Q: The target is the probable chemoreceptor glutamine deamidase CheD from Natrialbaceae, and the binder is an antibody Fv.

Target: MAEPTPIQVGISEYDFSTDGRPLVTNGVGSCVVVVLVDDKASVSGMLHFMLPESRQTGNRDHDAKFADTGIEEMIAAFEAHGGRLTRAWAKLAGGASMFDFDGFDVPIGEQNVEAARDILAAQDVPLRATDVGGNEGRQVTFEPSSGDLLVKTADGGVRRL

Starting Fv: VH: EVQLVESGGGLVQPGGSLRLSCATSGYINKYTPTHWVRQAPGKGLEWVASILQKDGSTNYNQRFKGRFTISLDKSKRTAYLQMNSLRAEDTAVYYCASNLGLILAYWGQGTLVTVSS VL: DIQMTQSPSSLSASVGDRVTITCRASQSLDFLEVDLLHWYQQKPGKAPKVLISYASYLQSGVPSRFSGSGSGTDFTLTISSLQPEDFATYYCQHVYNKPTTFGQGTKVEIK

The two are predicted to dock like this:
Amino acid sequence: MAEPTPIQVGISEYDFSTDGRPLVTNGVGSCVVVVLVDDKASVSGMLHFMLPESRQTGNRDHDAKFADTGIEEMIAAFEAHGGRLTRAWAKLAGGASMFDFDGFDVPIGEQNVEAARDILAAQDVPLRATDVGGNEGRQVTFEPSSGDLLVKTADGGVRRL
Amino acid sequence: EVQLVESGGGLVQPGGSLRLSCATSGYINKYTPTHWVRQAPGKGLEWVASILQKDGSTNYNQRFKGRFTISLDKSKRTAYLQMNSLRAEDTAVYYCASNLGLILAYWGQGTLVTVSS
Amino acid sequence: DIQMTQSPSSLSASVGDRVTITCRASQSLDFLEVDLLHWYQQKPGKAPKVLISYASYLQSGVPSRFSGSGSGTDFTLTISSLQPEDFATYYCQHVYNKPTTFGQGTKVEIK
């Protein structure tokens, strides 16, 4: 049988799979991918965010560019899809050191990873696996059927988490 | 809450040296740099240097190349700015600051350095 | 280095006035539809305080009369109705690359 078409998640976006379709995102450099899963409800979310914190207040439309607003919005949408945060677990990938995206003296990839870790910990969401850091871009696929995160790098290597 | 406190400012003659301290309290993750930013009297803000807590890596504004050295004592949670070969134009308030993301969100009160004969 | 040019260098205004300050960068500060520019307020004898991050994001505890706009190379800080506590010097800052640089500042004085 041919595999179903994956759900594509762009930079600064999130989306959900409730029917077993894989979620895939490309262009993961210093950005971080967060996968949030409730196995019992069959709800899997993927977020691809770029920057650690906005520190914004007031109302803006959904903003998945940042860890703080993006993870908050993904959690709210996860619950709207029937996921329960008390059953959820997460996986992370990304946070590479990309020379051409290095802001002033701030290791953005590593800060993105730490922001995601801190926010997930504050929500009591266990982090089951990570593939973070390094200096290469990633393509990331999440398979709801297995719970596996597949990480592909430009050299053709594939890691299964 | 994060707090930064500078010390070590004072009057020094041209050609002299001075070491500034920046003591930090509260939570700062290891990927958060500490910066020195200065402001000459009646003038704007000028970034001087930074040091990353995780690995001690440093970056300098090239304008100060060779005269200023930033360092860190993790056990004392204190960053230092060693200033040598001081000139009158180095007279300024020196602030330490620290990031939240790419934002200089935390600042000390500043310490005044006066370079005058 | 990226140069940040603010205009005006100073202005006098009355309480209730709308105030507009501009900042121009010598090259684009855009990174994937995020502008890597911040606005700070500094009162005499005090350290700077961040008002607006990433060109337009109002920081926690900052009154809603402050707003930021613009993209690429041209940015604007607006105070919709000036209050007595807003008389200060305002700085833009880029965080696009090393070294970070600040605009020369705009002093807002009471008329």

How does it sit?

A: All structures and outcomes here are computed, with each substitution's effect inferred from a predicted interface rather than measured. Binder residues carry H: or L: and are numbered sequentially along each chain; target residues have no prefix.

The heavy chain meets the helix bearing E110, Q111 and E114, and the preceding loop at D105–P107. The light chain covers F101 and F104, the M50–T57 loop, and D63, K65 and F66.

Q: What does H:P33->K do in CDR-H1?

A: It is predicted to bind much more weakly. The proline rests against V106, while the lysine variant has no reliable placement, so contacts cannot explain the drop. The starting design stays the parent.

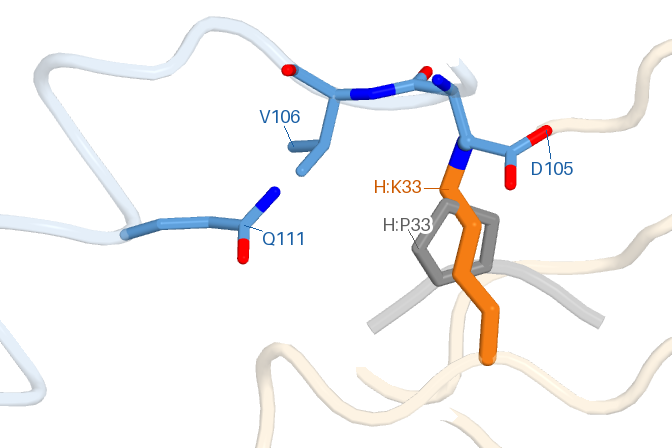
H:P33->K near D105, V106 and Q111, with the old side chain gray, the new one orange and target residues blue. These views use one predicted model apiece and draw its polar contacts as dashes; the text counts only contacts that most of the models share.

Q: And H:Y31->W, in the same loop?

A: Predicted binding is essentially unchanged. Tryptophan keeps tyrosine's packing against E110 and E114 and its backbone hydrogen bond to Q111. Reaching P107 brings no evident benefit, and the parent stays.

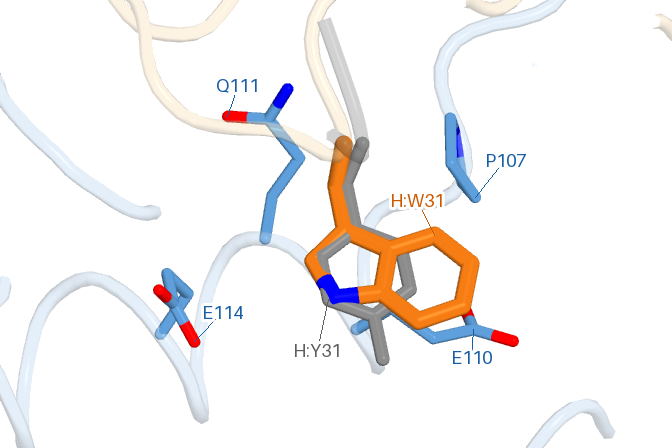
H:Y31->W beside P107, E110, Q111 and E114.

Q: What about H:G101->K/L:Y54->F/L:Y57->E, in CDR-H3 and CDR-L2?

A: Much weaker binding is predicted, and the set is dropped. In the parent, H:G101 lies near P52, V106 and Q111, both tyrosines contact F66, and L:Y57 hydrogen-bonds to D63. The variant cannot be placed confidently. Crowding by lysine or repulsion between glutamate and D63 is plausible, but neither is isolated.

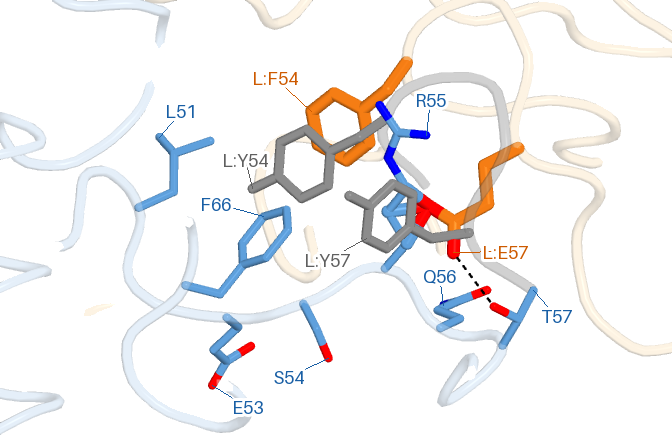
L:Y57->E/L:Y54->F near L51, E53–T57 and F66.

Q: How does H:N29->R fare in CDR-H1?

A: This design is predicted to bind much more tightly and becomes the parent. Asparagine makes no consistent contact, whereas arginine forms salt bridges with E53 and D118 and lies against E114 and A115. The backbones of H:K30 and H:Y31 also gain hydrogen bonds to E114. A long, positive side chain appears to suit this acidic patch between loop and helix.

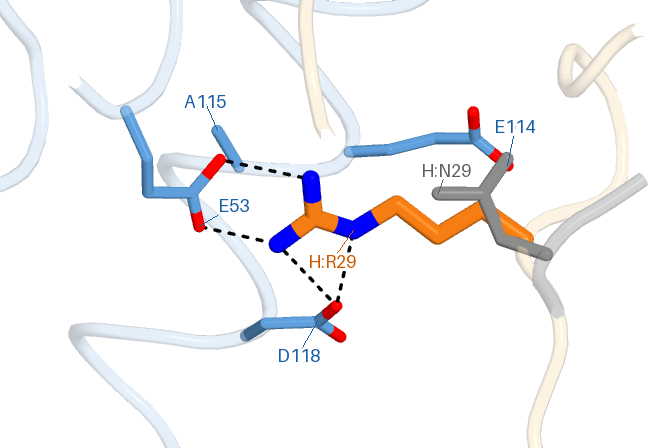
H:N29->R among E53, E114, A115 and D118.

Q: What happens with L:Y57->R in CDR-L2?

A: The predicted affinity holds level, so the parent stands. Arginine trades tyrosine's hydrogen bond to D63 for a salt bridge, hydrogen-bonds to Q56 and keeps the F66 packing. H:S50 and H:N59 lose their bonds to D105, perhaps offsetting any gain.

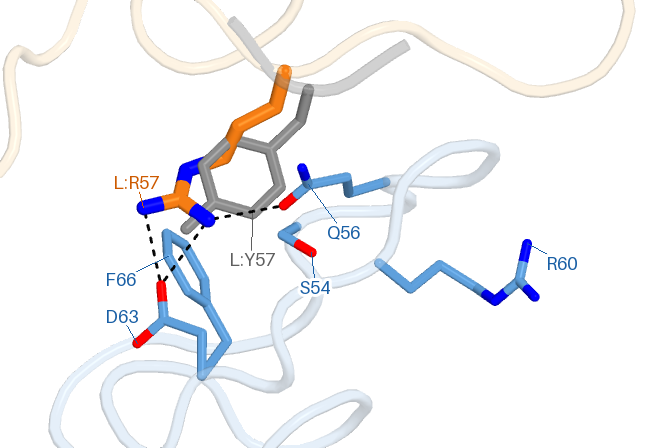
L:Y57->R beside Q56, R60, D63 and F66.

Q: And L:F31->Q in CDR-L1?

A: No real change in binding is predicted. Phenylalanine contacts L51; glutamine instead lies against F101 and hydrogen-bonds to its backbone. A ring seems dispensable here, but the substitution is not kept.

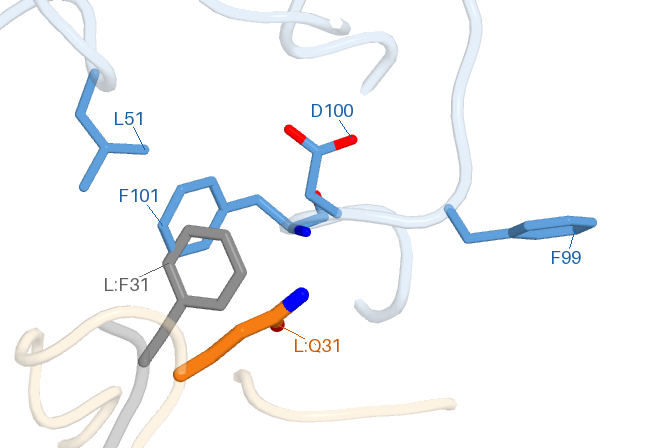
L:F31->Q near L51, F99, D100 and F101.

Q: What does H:S50->D do in CDR-H2?

A: It is predicted to bind about as tightly as the parent, which stays. Serine's hydrogen bond to D105 gives way to neighbouring negative charges, and H:N59 loses D105 too. The contacts do not explain why this is tolerated.

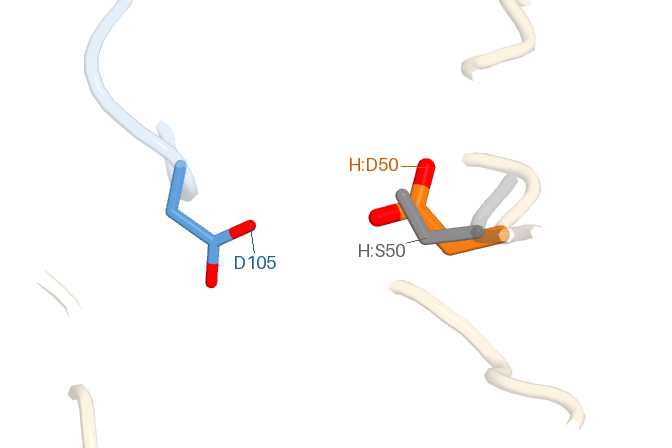
H:S50->D next to D105.

Q: What about H:R29->N/H:K30->P/L:Y96->L, in CDR-H1 and CDR-L3?

A: The combination is predicted to bind more weakly and is set aside. Asparagine touches E114 but gives up the E53 and D118 salt bridges, and proline loses the backbone bond to E114. Either residue at L:96 only grazes the loop around G103. The CDR-H1 losses are the likelier cause, though the substitutions are not separated.

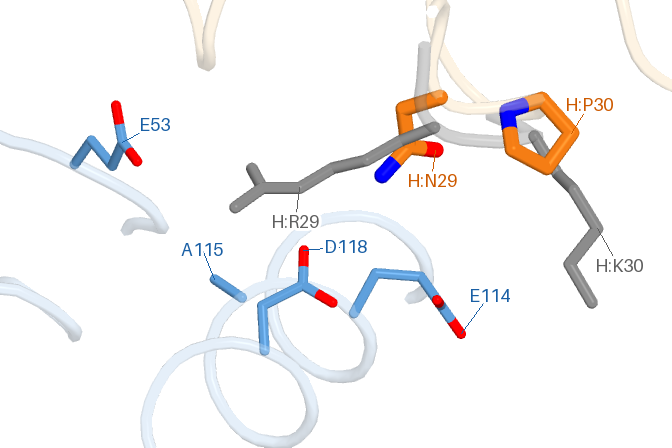
H:R29->N/H:K30->P near E53, E114, A115 and D118.

Q: How does L:K98->T fare in CDR-L3?

A: Binding is expected to stay much the same. Lysine rests against D105, while the shorter threonine only brushes F104 and D105, suggesting that the contact contributes little. The parent is retained.

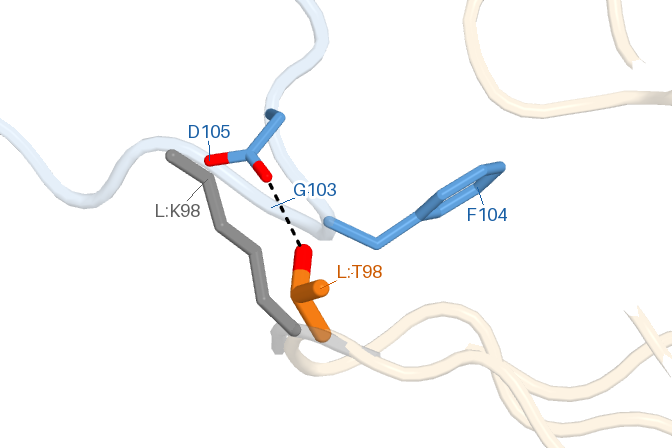
L:K98->T near G103, F104 and D105.

Q: And L:Y54->R in CDR-L2?

A: The prediction is much weaker binding, so tyrosine stays. Its ring lies against S54 and F66, and the arginine variant has no dependable placement. A flexible, charged side chain may be a poor replacement for that aromatic packing.

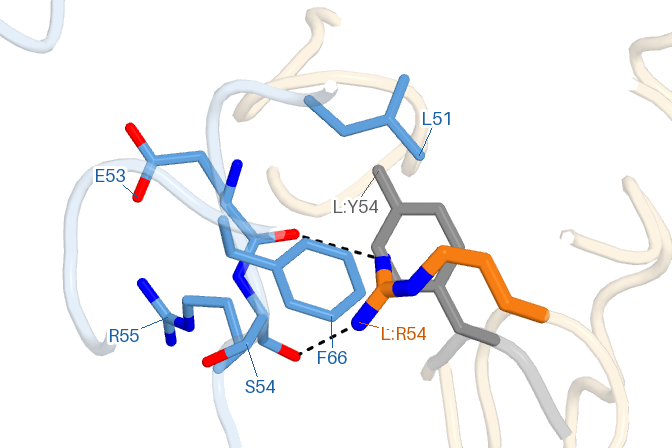
L:Y54->R near L51, E53, S54, R55 and F66.

Q: What happens with H:N59->K/H:L100->I/L:E33->A, across CDR-H2, CDR-H3 and CDR-L1?

A: Together they leave predicted binding about where it is, and none is kept. Lysine turns asparagine's hydrogen bond to D105 into a salt bridge, while H:S50 loses its bond there. Isoleucine packs against E53 and R55 as leucine does, and alanine, like glutamate, hardly reaches K65.

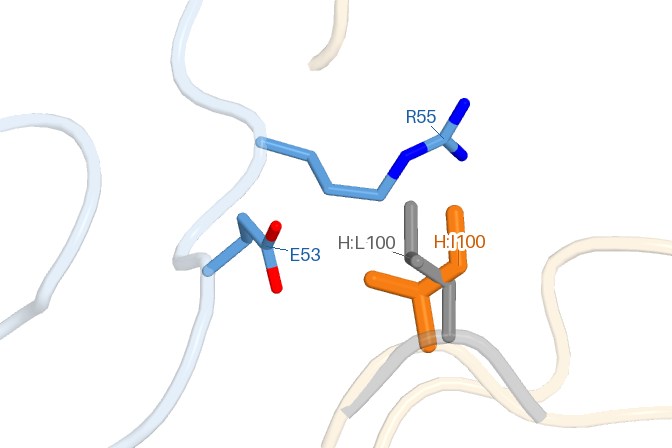
H:L100->I beside E53 and R55.

Q: What about L:F31->Y/L:Y57->R/L:Q59->Y, in CDR-L1 and CDR-L2?

A: This set is predicted to bind more tightly and becomes the parent. L:Y31 adds M50 and F104 to phenylalanine's L51 contact. L:R57 again pairs with D63, despite the positive R60 nearby. L:Y59 gives up glutamine's bond to the S54 backbone but stays against R55, and L:S60 gains a backbone-to-backbone bond with R55. Since L:Y57->R alone is neutral, the gain probably involves one or both new tyrosines.

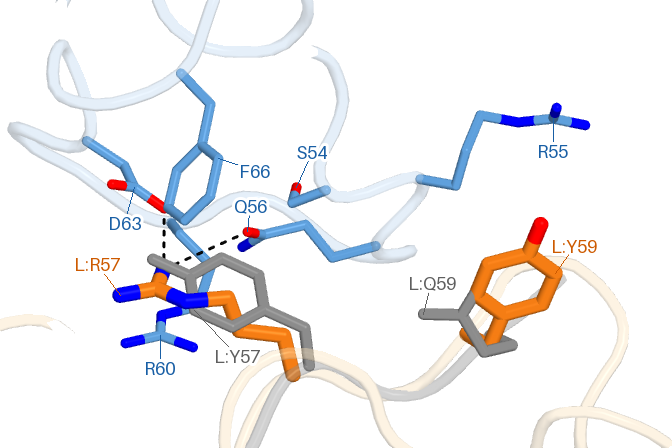
L:Y57->R/L:Q59->Y near S54, R55, Q56, R60, D63 and F66.

Q: And H:G101->Y/L:Y31->F/L:L36->F, in CDR-H3 and CDR-L1?

A: Predicted binding becomes much weaker, and the parent stands. Tyrosine presses against P52, E53 and Q111, where glycine makes little contact. L:F31 shifts from M50, L51 and F104 to F101, and L:F36 adds L51 to leucine's F104 contact. H:Y27 loses D118 and H:R29 loses A115, so the added bulk may displace CDR-H1, though no single substitution can be blamed.

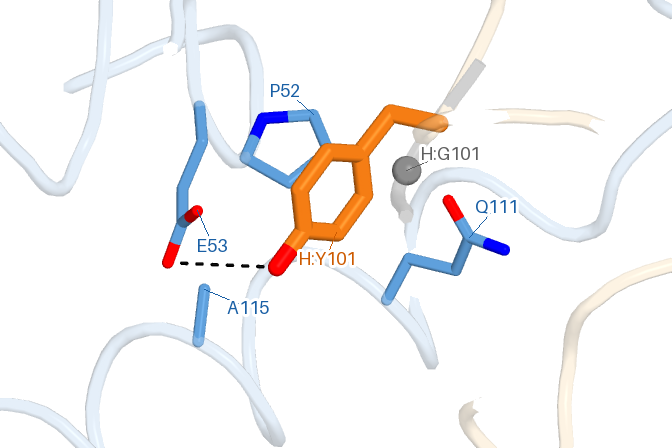
H:G101->Y among P52, E53, Q111 and A115.

Q: What does L:L58->I do in CDR-L2?

A: It makes little difference to predicted affinity and is not adopted. Both residues bond to T57 backbone to backbone, which probably makes the side chain secondary.

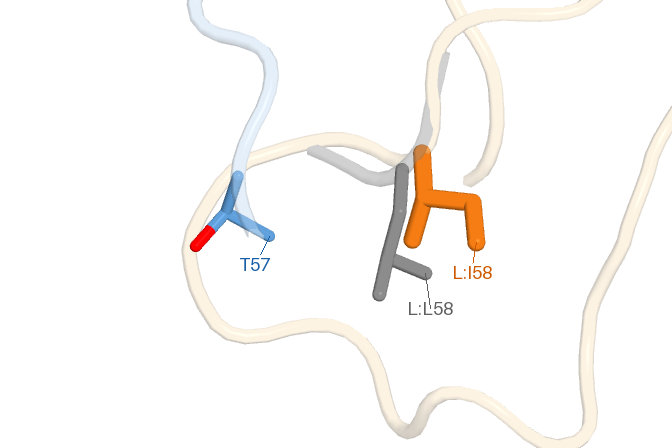
L:L58->I beside T57.

Q: How does H:R29->N/L:Y59->Q/L:N97->S fare, across CDR-H1, CDR-L2 and CDR-L3?

A: It is predicted to bind much more weakly, leaving the parent in place. H:N29 forfeits the E53 and D118 salt bridges. L:Q59 recovers the S54 bond, but L:S60 loses R55, and L:S97 drops asparagine's G103 contact. Losing arginine probably matters, given its effect alone, but the others may contribute.

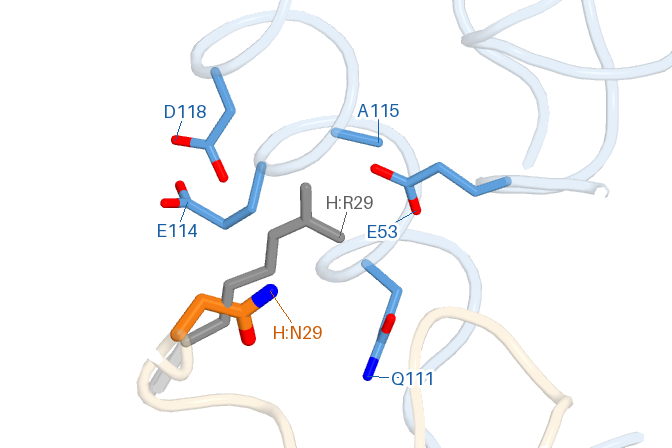
H:R29->N near E53, Q111, E114, A115 and D118.

Q: What about H:Y31->K in CDR-H1?

A: Predicted binding scarcely moves, so the parent stays. Lysine loses tyrosine's packing against P107 and E114 but keeps E110 and the backbone bond to Q111. As with tryptophan, the backbone seems to matter more than the side chain.

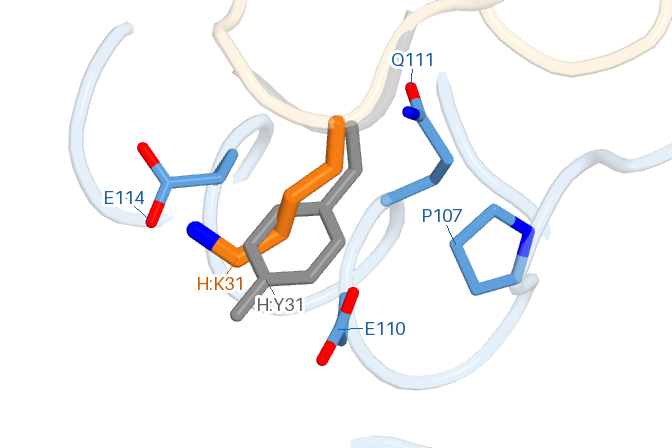
H:Y31->K beside P107, E110, Q111 and E114.

Q: And H:P33->K on the current parent?

A: Here it is predicted to bind more tightly, and it is kept. Lysine preserves proline's V106 contact, forms a salt bridge with D105 and hydrogen-bonds to that residue's backbone. H:Y106 also gains a bond to R55. The opposite result in the first round suggests that the intervening substitutions steady the complex enough for lysine to pair with D105.

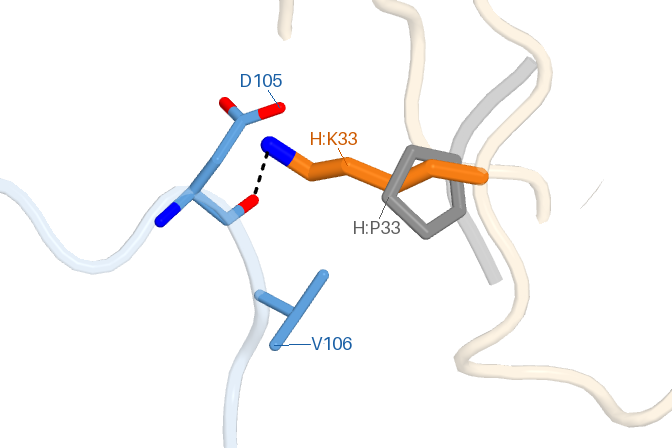
H:P33->K beside D105 and V106.

Q: Which design comes out best?

A: The one carrying H:N29->R/H:P33->K/L:F31->Y/L:Y57->R/L:Q59->Y. It has a confidently modelled interface and is predicted to bind much more tightly than the start.

Final Fv: VH: EVQLVESGGGLVQPGGSLRLSCATSGYIRKYTKTHWVRQAPGKGLEWVASILQKDGSTNYNQRFKGRFTISLDKSKRTAYLQMNSLRAEDTAVYYCASNLGLILAYWGQGTLVTVSS VL: DIQMTQSPSSLSASVGDRVTITCRASQSLDYLEVDLLHWYQQKPGKAPKVLISYASRLYSGVPSRFSGSGSGTDFTLTISSLQPEDFATYYCQHVYNKPTTFGQGTKVEIK

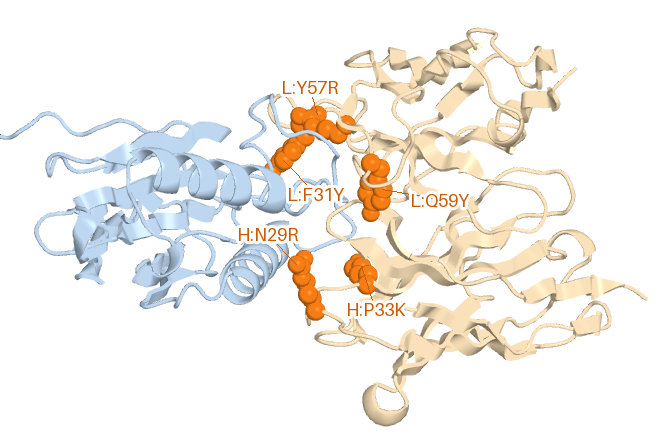
The final complex, with the target pale blue, the binder pale orange and side chains that differ from the start as orange spheres.

Q: What does this target want from a binder?

A: The predictions most clearly favor arginine at H:29, bridging E53 and D118. With the other retained substitutions present, they also favor lysine at H:33, facing D105. Positive charge is not rewarded everywhere: L:R57 alone brings no gain despite pairing with D63.

On the light chain, they favor keeping tyrosine at L:54 against F66, and the combination of L:Y31 by M50 and F104, L:R57 by D63 and L:Y59 against R55. The nonpolar H:L102 and L:V34 cover V106/I108 and M50/L51 in both the starting and final designs, though neither is tested. H:31, H:50, L:58 and L:98 tolerate the replacements tried.

The predictions argue against arginine at L:54 and against returning H:29 to asparagine. Large side chains at H:101 also look risky, although that evidence comes only from combined substitutions.